Mutating a minibinder against a SnoaL-like protein

The target is a SnoaL-like protein from Yoonia sediminilitoris.

Target sequence: MIYQGLLDRLTDAYNAGDFLAFQQHIRLPHEITTPDESFVIQTVDEMKKVFQRHLDYSKQIGMNIYHRRCLEAQFLEGCCIKGTHVSRLMRDAVQLTPPFEVECMMHRIEGQWLLSSAFNRAKRNSSVRHALRAVQQQGSEQPDKGTNSPTAKET

Starting binder sequence: SVIIEDGDVRVEIGDDSVVVTSSDPNAALRLEIEDGEVDVEFLNPPNNPDFEIEYVSDHRWLITVGGRRVTINISEEDGKPKFDVTIEDAN

Computed backbone of the complex, before any changes:
């Protein structure tokens, strides 16, 4: 199954801490959203920061098994797959955080399936959101195009 | 806020959070509730953390640290989170 296969390759790269392998499966720009927020990863540097913070958070809470299982997936027109999966951060058989569902789009580009967007159904408490907060808090790189500011200007 | 202590283990209970420390008072595990969802993170994580976390359910978390088991039960009162925390030997 293509959806689960791409998840497994991403998961293997994540567990190995292998960013180069990880980035081969991601299309840029890559949109990550929750019900309350959205963030677009536009550069490889941004992707690496998110990847590393996500891995750091997971290890800090004691994760040794990252489990992702496709719930459903379907082909859409234009060489696209839309699906959902459930993610679990585990220490052996013990859950470390509540499981969370993610809806993803995947596209076939130049003969390869790439993850193109992710919608996290949990409002704020996914490991991905912790990684995004850390990137948003890290300071002041001067982007060449000025597009790295999140739209988090709320009262 | 309410503070509970047993040995080196200290638990501070706030309005929407619980903070657990042990022998290193600068390294803390924080459990926080926002909009009915629970989040867990380390604050100033140590090089060798001795915290073990278990999510039992949305209403029950276990934290093992310093030879103690901290049980955090979460309920709701008047639309606000309520924490019942106990500390016992981990055995």

Every structure and binding effect described here is predicted by computation, not measured.

Round 1 tests E41S+E54Q, and the predicted interface binds about as well as the starting one. Binder E41, on strand 5, rests against target H130, which the shorter serine only grazes. On strand 6, binder Q54 lies against target V94 just as the glutamate did, suggesting that this contact needs no charge. The starting design remains the template.

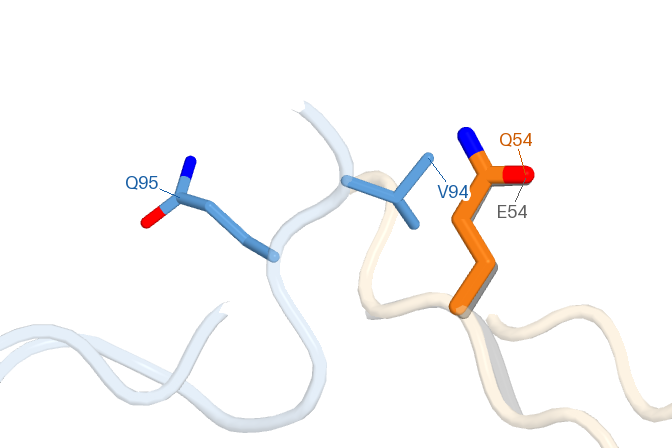
E54Q beside target V94 and Q95, with the old side chain in gray, the new one in orange and target residues in blue. Dashes in these pictures mark polar contacts in a single prediction; the discussion ignores those that don't recur across predictions.

With E37K+D39M+Y55R in round 2, the binder is predicted to bind much less avidly. No reliable pose emerges, so only the old contacts offer clues. Binder E37 lies against target A122 and K123 and hydrogen bonds to the backbone of K123 and R124, while binder D39 rests on target N125. Binder Y55 covers the target loop from Q95 to P99. Removing two acids and adding two bases probably suits this basic region poorly, and losing the tyrosine ring may add to the cost. The template is unchanged.

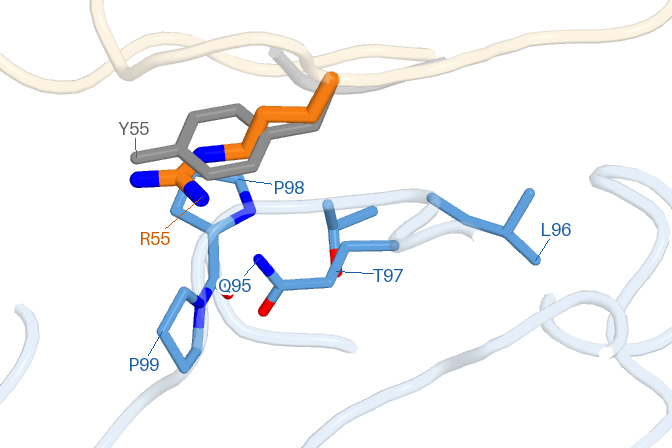
Y55R overlaid on the template's pose, with target Q95 through P99.

When D39V+I53V is applied in round 3, predicted binding weakens. Binder V39 gives up the aspartate's contact with target N125 and only brushes nearby residues. On strand 6, V53 keeps the backbone hydrogen bond to target R91 but leans on L96 instead of I61. Binder E34 also loses its salt bridge to target R124, and binder E37 its contact with A122. Either mutation could be responsible, and neither is kept.

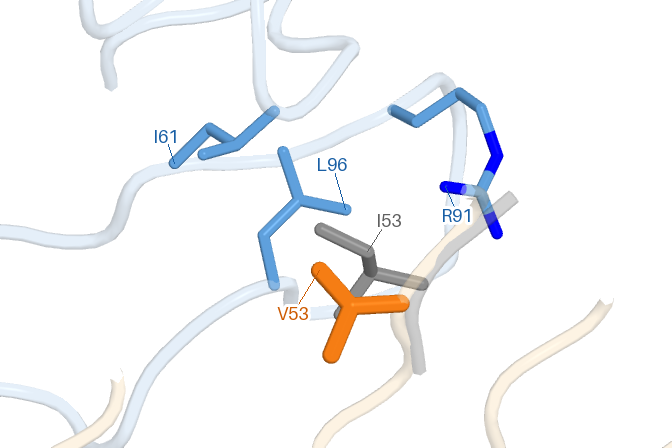
I53V with target I61, R91 and L96.

For the E32Q+E41W variant of round 4, the modelled interface binds better. Binder position 32, on strand 4, has no lasting target contact in either form. W41 meets target H130 as the glutamate did, but offers a broad aromatic face that plausibly suits a histidine ring. The pose shifts, and binder E52 comes to rest against target R91. The tryptophan is the more obvious explanation, though it is not tested alone. This variant becomes the template.

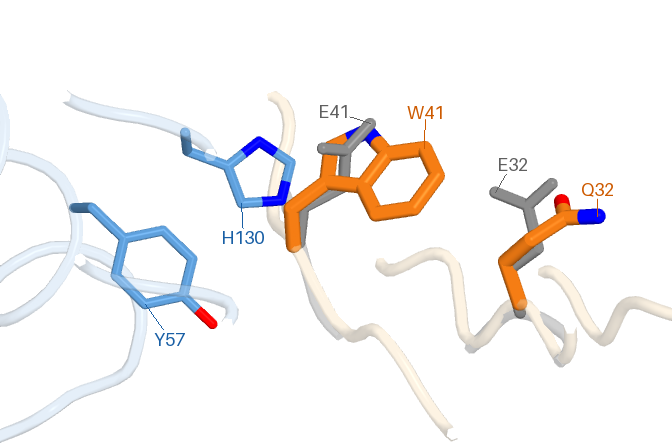
E41W and E32Q with target Y57 and H130, the old binder overlaid on the new pose.

With V2Y+Y55S in round 5, the binder is expected to bind far less avidly, and its placement is uncertain. Binder V2, on strand 1, has no stable contact to lose. Binder Y55 makes a backbone-to-backbone hydrogen bond with target Q95 and lies against Q95, T97, P98 and P99. Serine could keep the backbone bond, but cannot cover prolines as an aromatic ring does, a likely source of the loss. The template stands.

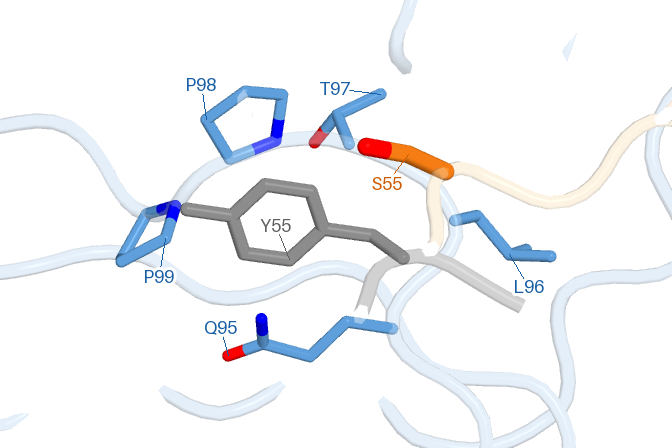
Y55S with target Q95 through P99.

When D15V+I53N is applied in round 6, contact with the target is expected to weaken. Binder position 15 is in a loop and stays out of contact. N53 retains the backbone bond to target R91 and adds a hydrogen bond to the L96 backbone, but gives up the isoleucine's nonpolar contact with I61. The pose moves, bringing binder V40 against target T97 and binder F42 against I61. Binder D39 loses the hydrogen bonds to target S126 and H130 and the salt bridge to R129 that it makes in the template. The gains appear not to repay the losses, and the variant is dropped.

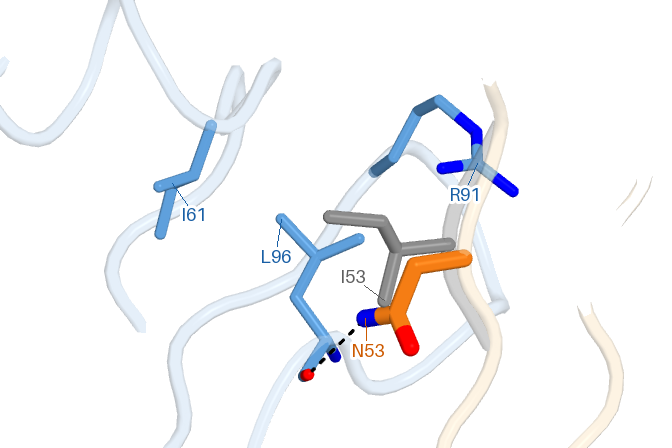
I53N with target I61, R91 and L96.

For V2Y+D15S+V38L in round 7, the predicted interface binds much worse. Binder positions 2 and 15 remain out of contact, and position 38, on strand 5, goes from grazing target S126 to grazing R124. In the shifted pose, binder F42 reaches target I61, but binder I53 leaves it, and binder D39 loses its bonds to target S126 and H130. The damage looks indirect, and its source is unclear. The template stays.

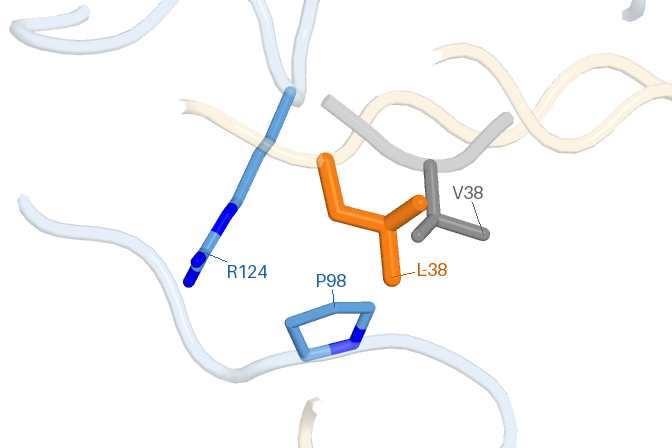
V38L with target P98 and R124.

With V2M+D15V in round 8, the binder is predicted to bind about as well as before. Neither position holds a steady contact with the target, before or after. Since D15V seems harmless here, I53N is the likelier cause of the decline in round 6. The template is retained.

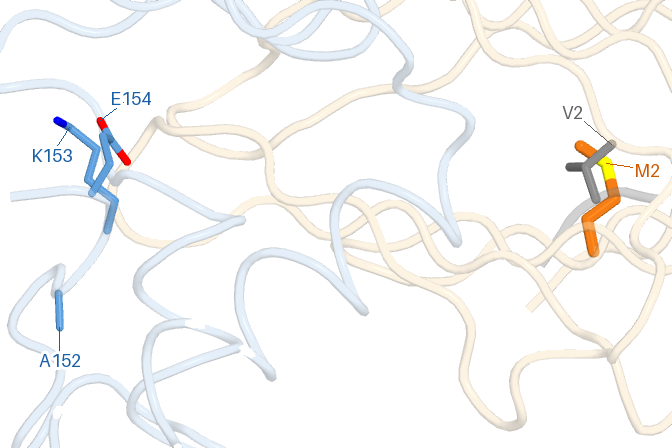
V2M with target A152, K153 and E154.

When S1N+E52N+E54K is applied in round 9, predicted binding weakens sharply, with no dependable pose. Binder S1 has no regular contact, whereas binder E52 and E54 lie against target R91 and V94. Asparagine may be too short at 52, and lysine brings positive charge to a strand that runs past a target arginine. These effects cannot be separated, and all three mutations are discarded.

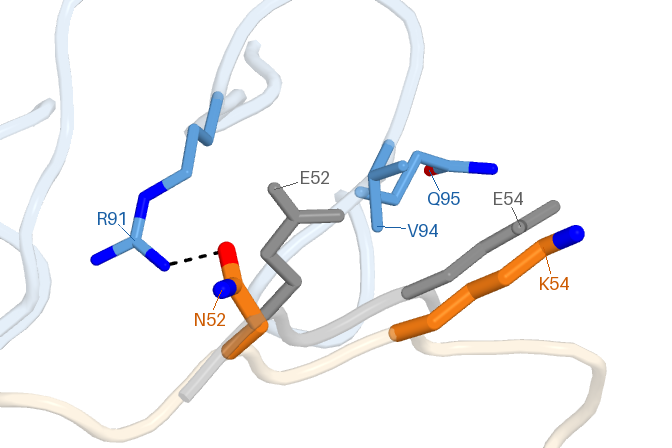
E54K and E52N with target R91, V94 and Q95.

For D15V+V40H+F42Y in round 10, the interface is predicted to bind far worse, and no convincing pose is found. D15V has already been tolerated, which points to strand 5. There the backbone of binder V40 hydrogen bonds to target Y57, and binder F42 just reaches target Q60. Larger, more polar side chains may keep this strand from settling against the target helix. The template does not change.

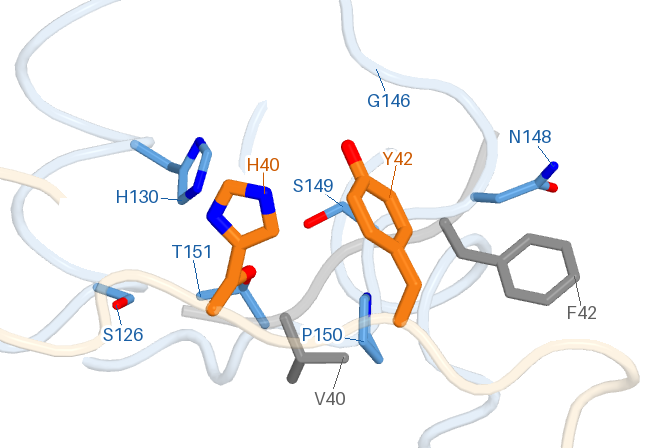
V40H and F42Y with target S126, H130, G146 and N148 through T151.

With L43E+P45N in round 11, the binder is predicted to bind more avidly. Both positions lie in the loop after strand 5, and neither has a steady target contact in the template. E43 still has none, but N45 hydrogen bonds to target Q60 through chemistry that proline lacks. Binder F42 gains contact with target I61, binder P49 with Q60, and binder Y55 with L96. The two mutations together seem to seat the loop better, and they enter the template.

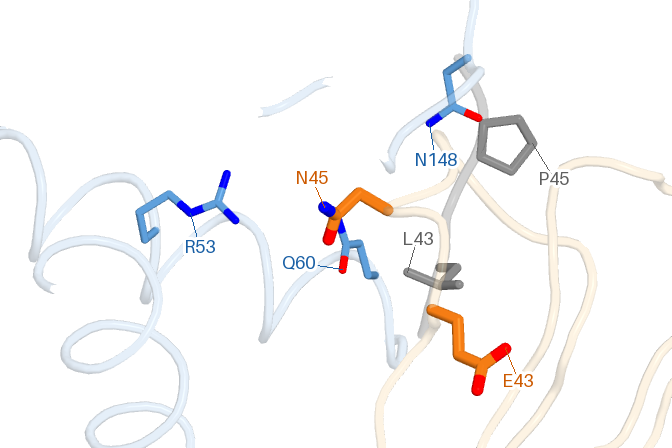
P45N and L43E with target R53, Q60 and N148, the old binder overlaid on the new pose.

When D39N+E43D is applied in round 12, modelled contact with the target weakens greatly. Binder D39 hydrogen bonds to target H130, whereas N39 bonds to S126 instead. Binder position 43 remains out of contact. Asparagine is nearly the same shape as aspartate, so the missing charge near target R129 and H130 is a reasonable suspect, although an effect of D43 on the loop is not excluded. Neither mutation is kept.

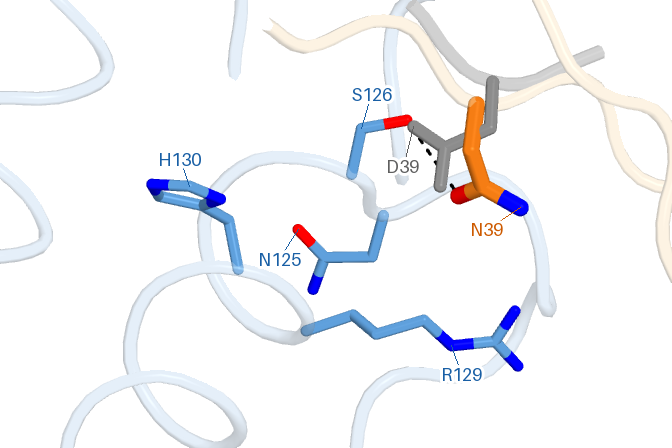
D39N with target N125, S126, R129 and H130.

For V38Q+E52Q+N73D in round 13, the computed interface binds better. Binder Q38 skims target P98, as the valine did, and also N125. Binder Q52 still lies against target R91, so that contact does not require an acid. Position 73, on strand 8, makes no steady contact. The backbone of binder P46 gains a hydrogen bond to target Q60, while the contacts of binder P49 with Q60 and binder Y55 with L96 lapse. These small exchanges do not clearly explain the gain. All three mutations join the template.

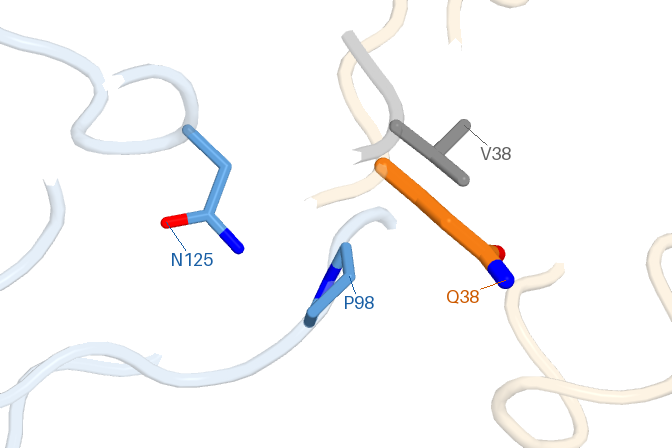
V38Q with target P98 and N125.

With W41E+Q52R in round 14, the binder is expected to bind much less avidly. Binder E41 leaves target H130 and only brushes S126 and R133. Binder R52 makes just slight contact with target R91, perhaps because the two charges repel, and the bond from binder P46 to target Q60 disappears. The result fits a preference for tryptophan at 41, but the arginine may share the blame. The template holds.

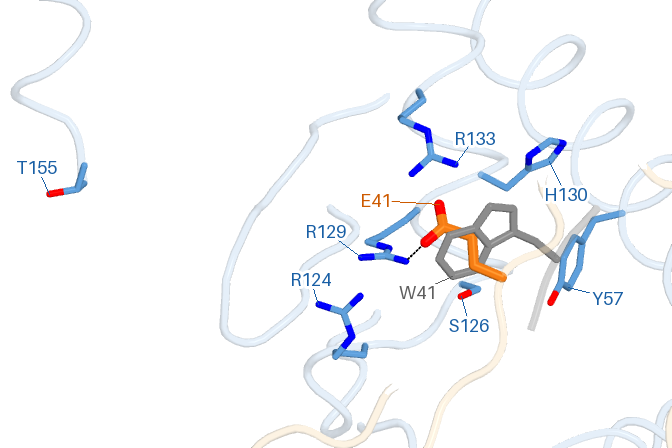
W41E with target Y57, R124, S126, R129, H130, R133 and T155.

When D39Q+W61F is applied in round 15, predicted binding falls steeply. Binder Q39 lies against target S126, abandoning the aspartate's contact with N125 and its bond to H130. On strand 7, binder W61 spans target T97 and P98, but the smaller phenylalanine reaches only P98. As the pose shifts, binder E37 parts from target R124 and binder W41 from H130. Both mutations plausibly loosen the fit, and the variant is set aside.

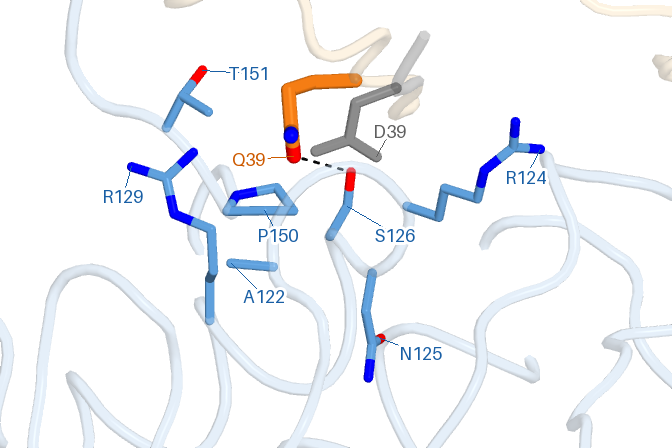
D39Q with target A122, R124, N125, S126, R129, P150 and T151.

For V40T+F42Q in round 16, the modelled interface binds much worse. Binder position 40 loses its backbone bond to target Y57, and position 42 its contacts with target Q60 and I61. The binder moves, drawing its E37 away from target A122 and R124. Threonine is about the size of valine, so added polarity, together with the loss of the phenyl ring, seems a better explanation than crowding. The template is unchanged.

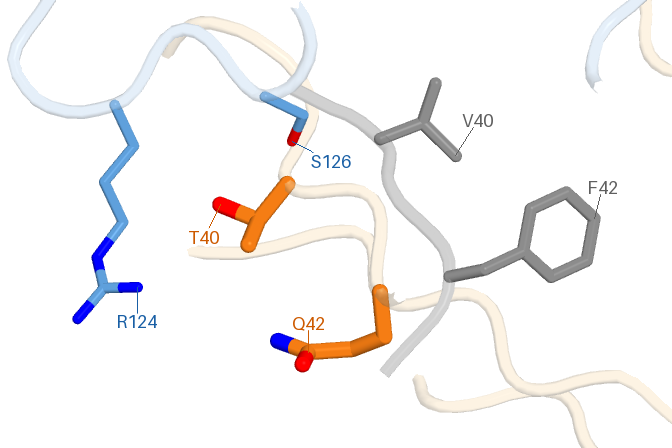
V40T and F42Q with target R124 and S126, the old binder overlaid on the new pose.

With E37V+F42V+E54L in round 17, the binder is predicted to bind far less avidly, and it finds no trustworthy pose. In the template, binder E37 lies along target A122 to R124 and hydrogen bonds to the backbone of K123, R124 and N125, which a valine side chain cannot do. V42 probably falls short of target Q60 and I61. Leucine at 54 could suit target V94, but its effect is hidden by the other changes. None is carried forward.

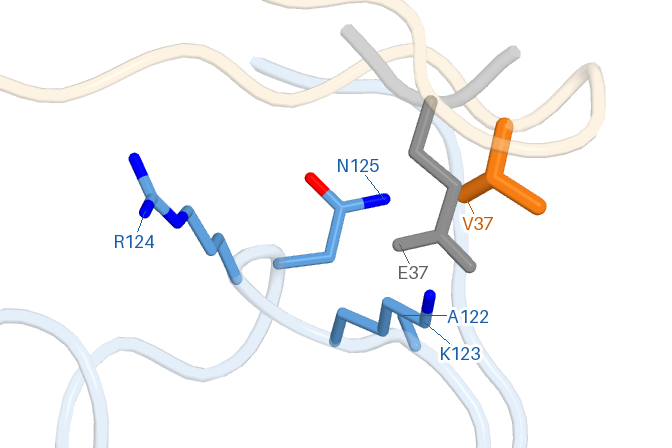
E37V with target A122 through N125.

When F42Y+E54V+Y55R is applied in round 18, contact with the target is expected to weaken severely, again without a reliable pose. The mutations add a hydroxyl to the binder ring that meets target I61, shorten the side chain beside target V94, and replace the ring covering target P98 and P99 with a flexible cation. F42Y and Y55R each appeared in an earlier setback, though never alone. The template stays.

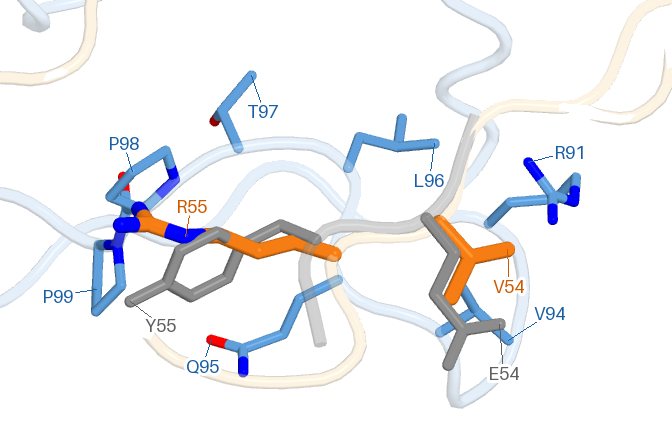
Y55R and E54V overlaid on the template's pose, with target R91 and V94 through P99.

The best design is the template from round 13, carrying E32Q+V38Q+E41W+L43E+P45N+E52Q+N73D. Its interface is modelled with confidence, and its predicted binding is far better than that of the starting design.

Final binder sequence: SVIIEDGDVRVEIGDDSVVVTSSDPNAALRLQIEDGEQDVWFENNPNNPDFQIEYVSDHRWLITVGGRRVTIDISEEDGKPKFDVTIEDAN

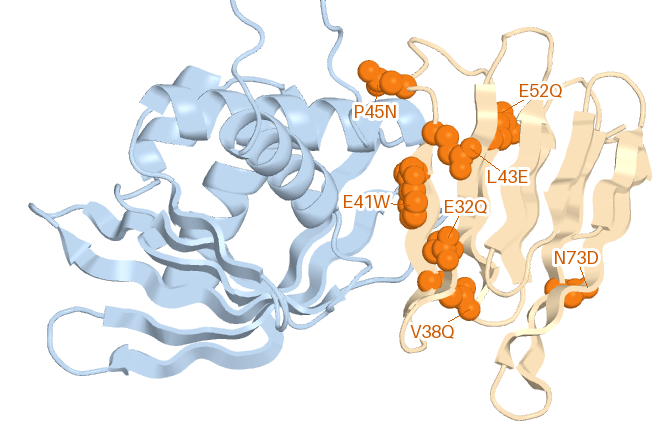
The final complex, with the target in pale blue, the binder in pale orange and side chains that differ from the start as orange spheres.

The predictions favor a binder that offers acids to the target's basic stretch from K123 to H130. Binder E37 grips the target backbone from K123 to N125, D39 bonds to target H130, and E34 and D35 form salt bridges with target R124, although D35 also sits near the like-charged target D36. Every variant that replaces E37 or D39 fares worse. An aromatic residue is favored nearby, with binder W41 against target H130.

Along the target helix bearing Y57, Q60 and I61, the models favor nonpolar V40, F42 and I53 on the binder, with its N45 and the backbone of its P46 bonding to Q60. The target loop from R91 to P99 appears to want backbone hydrogen bonds from binder positions 53 and 55, and the large rings of binder Y55 and W61 over target T97 and P98. Glutamate or glutamine serves at binder positions 52 and 54.

The predictions argue against adding positive charge at binder positions 37, 52, 54 or 55, making 40, 42 or 53 more polar, and shrinking the rings at 42, 55 or 61. Because every round combines mutations, these preferences for single positions remain inferences.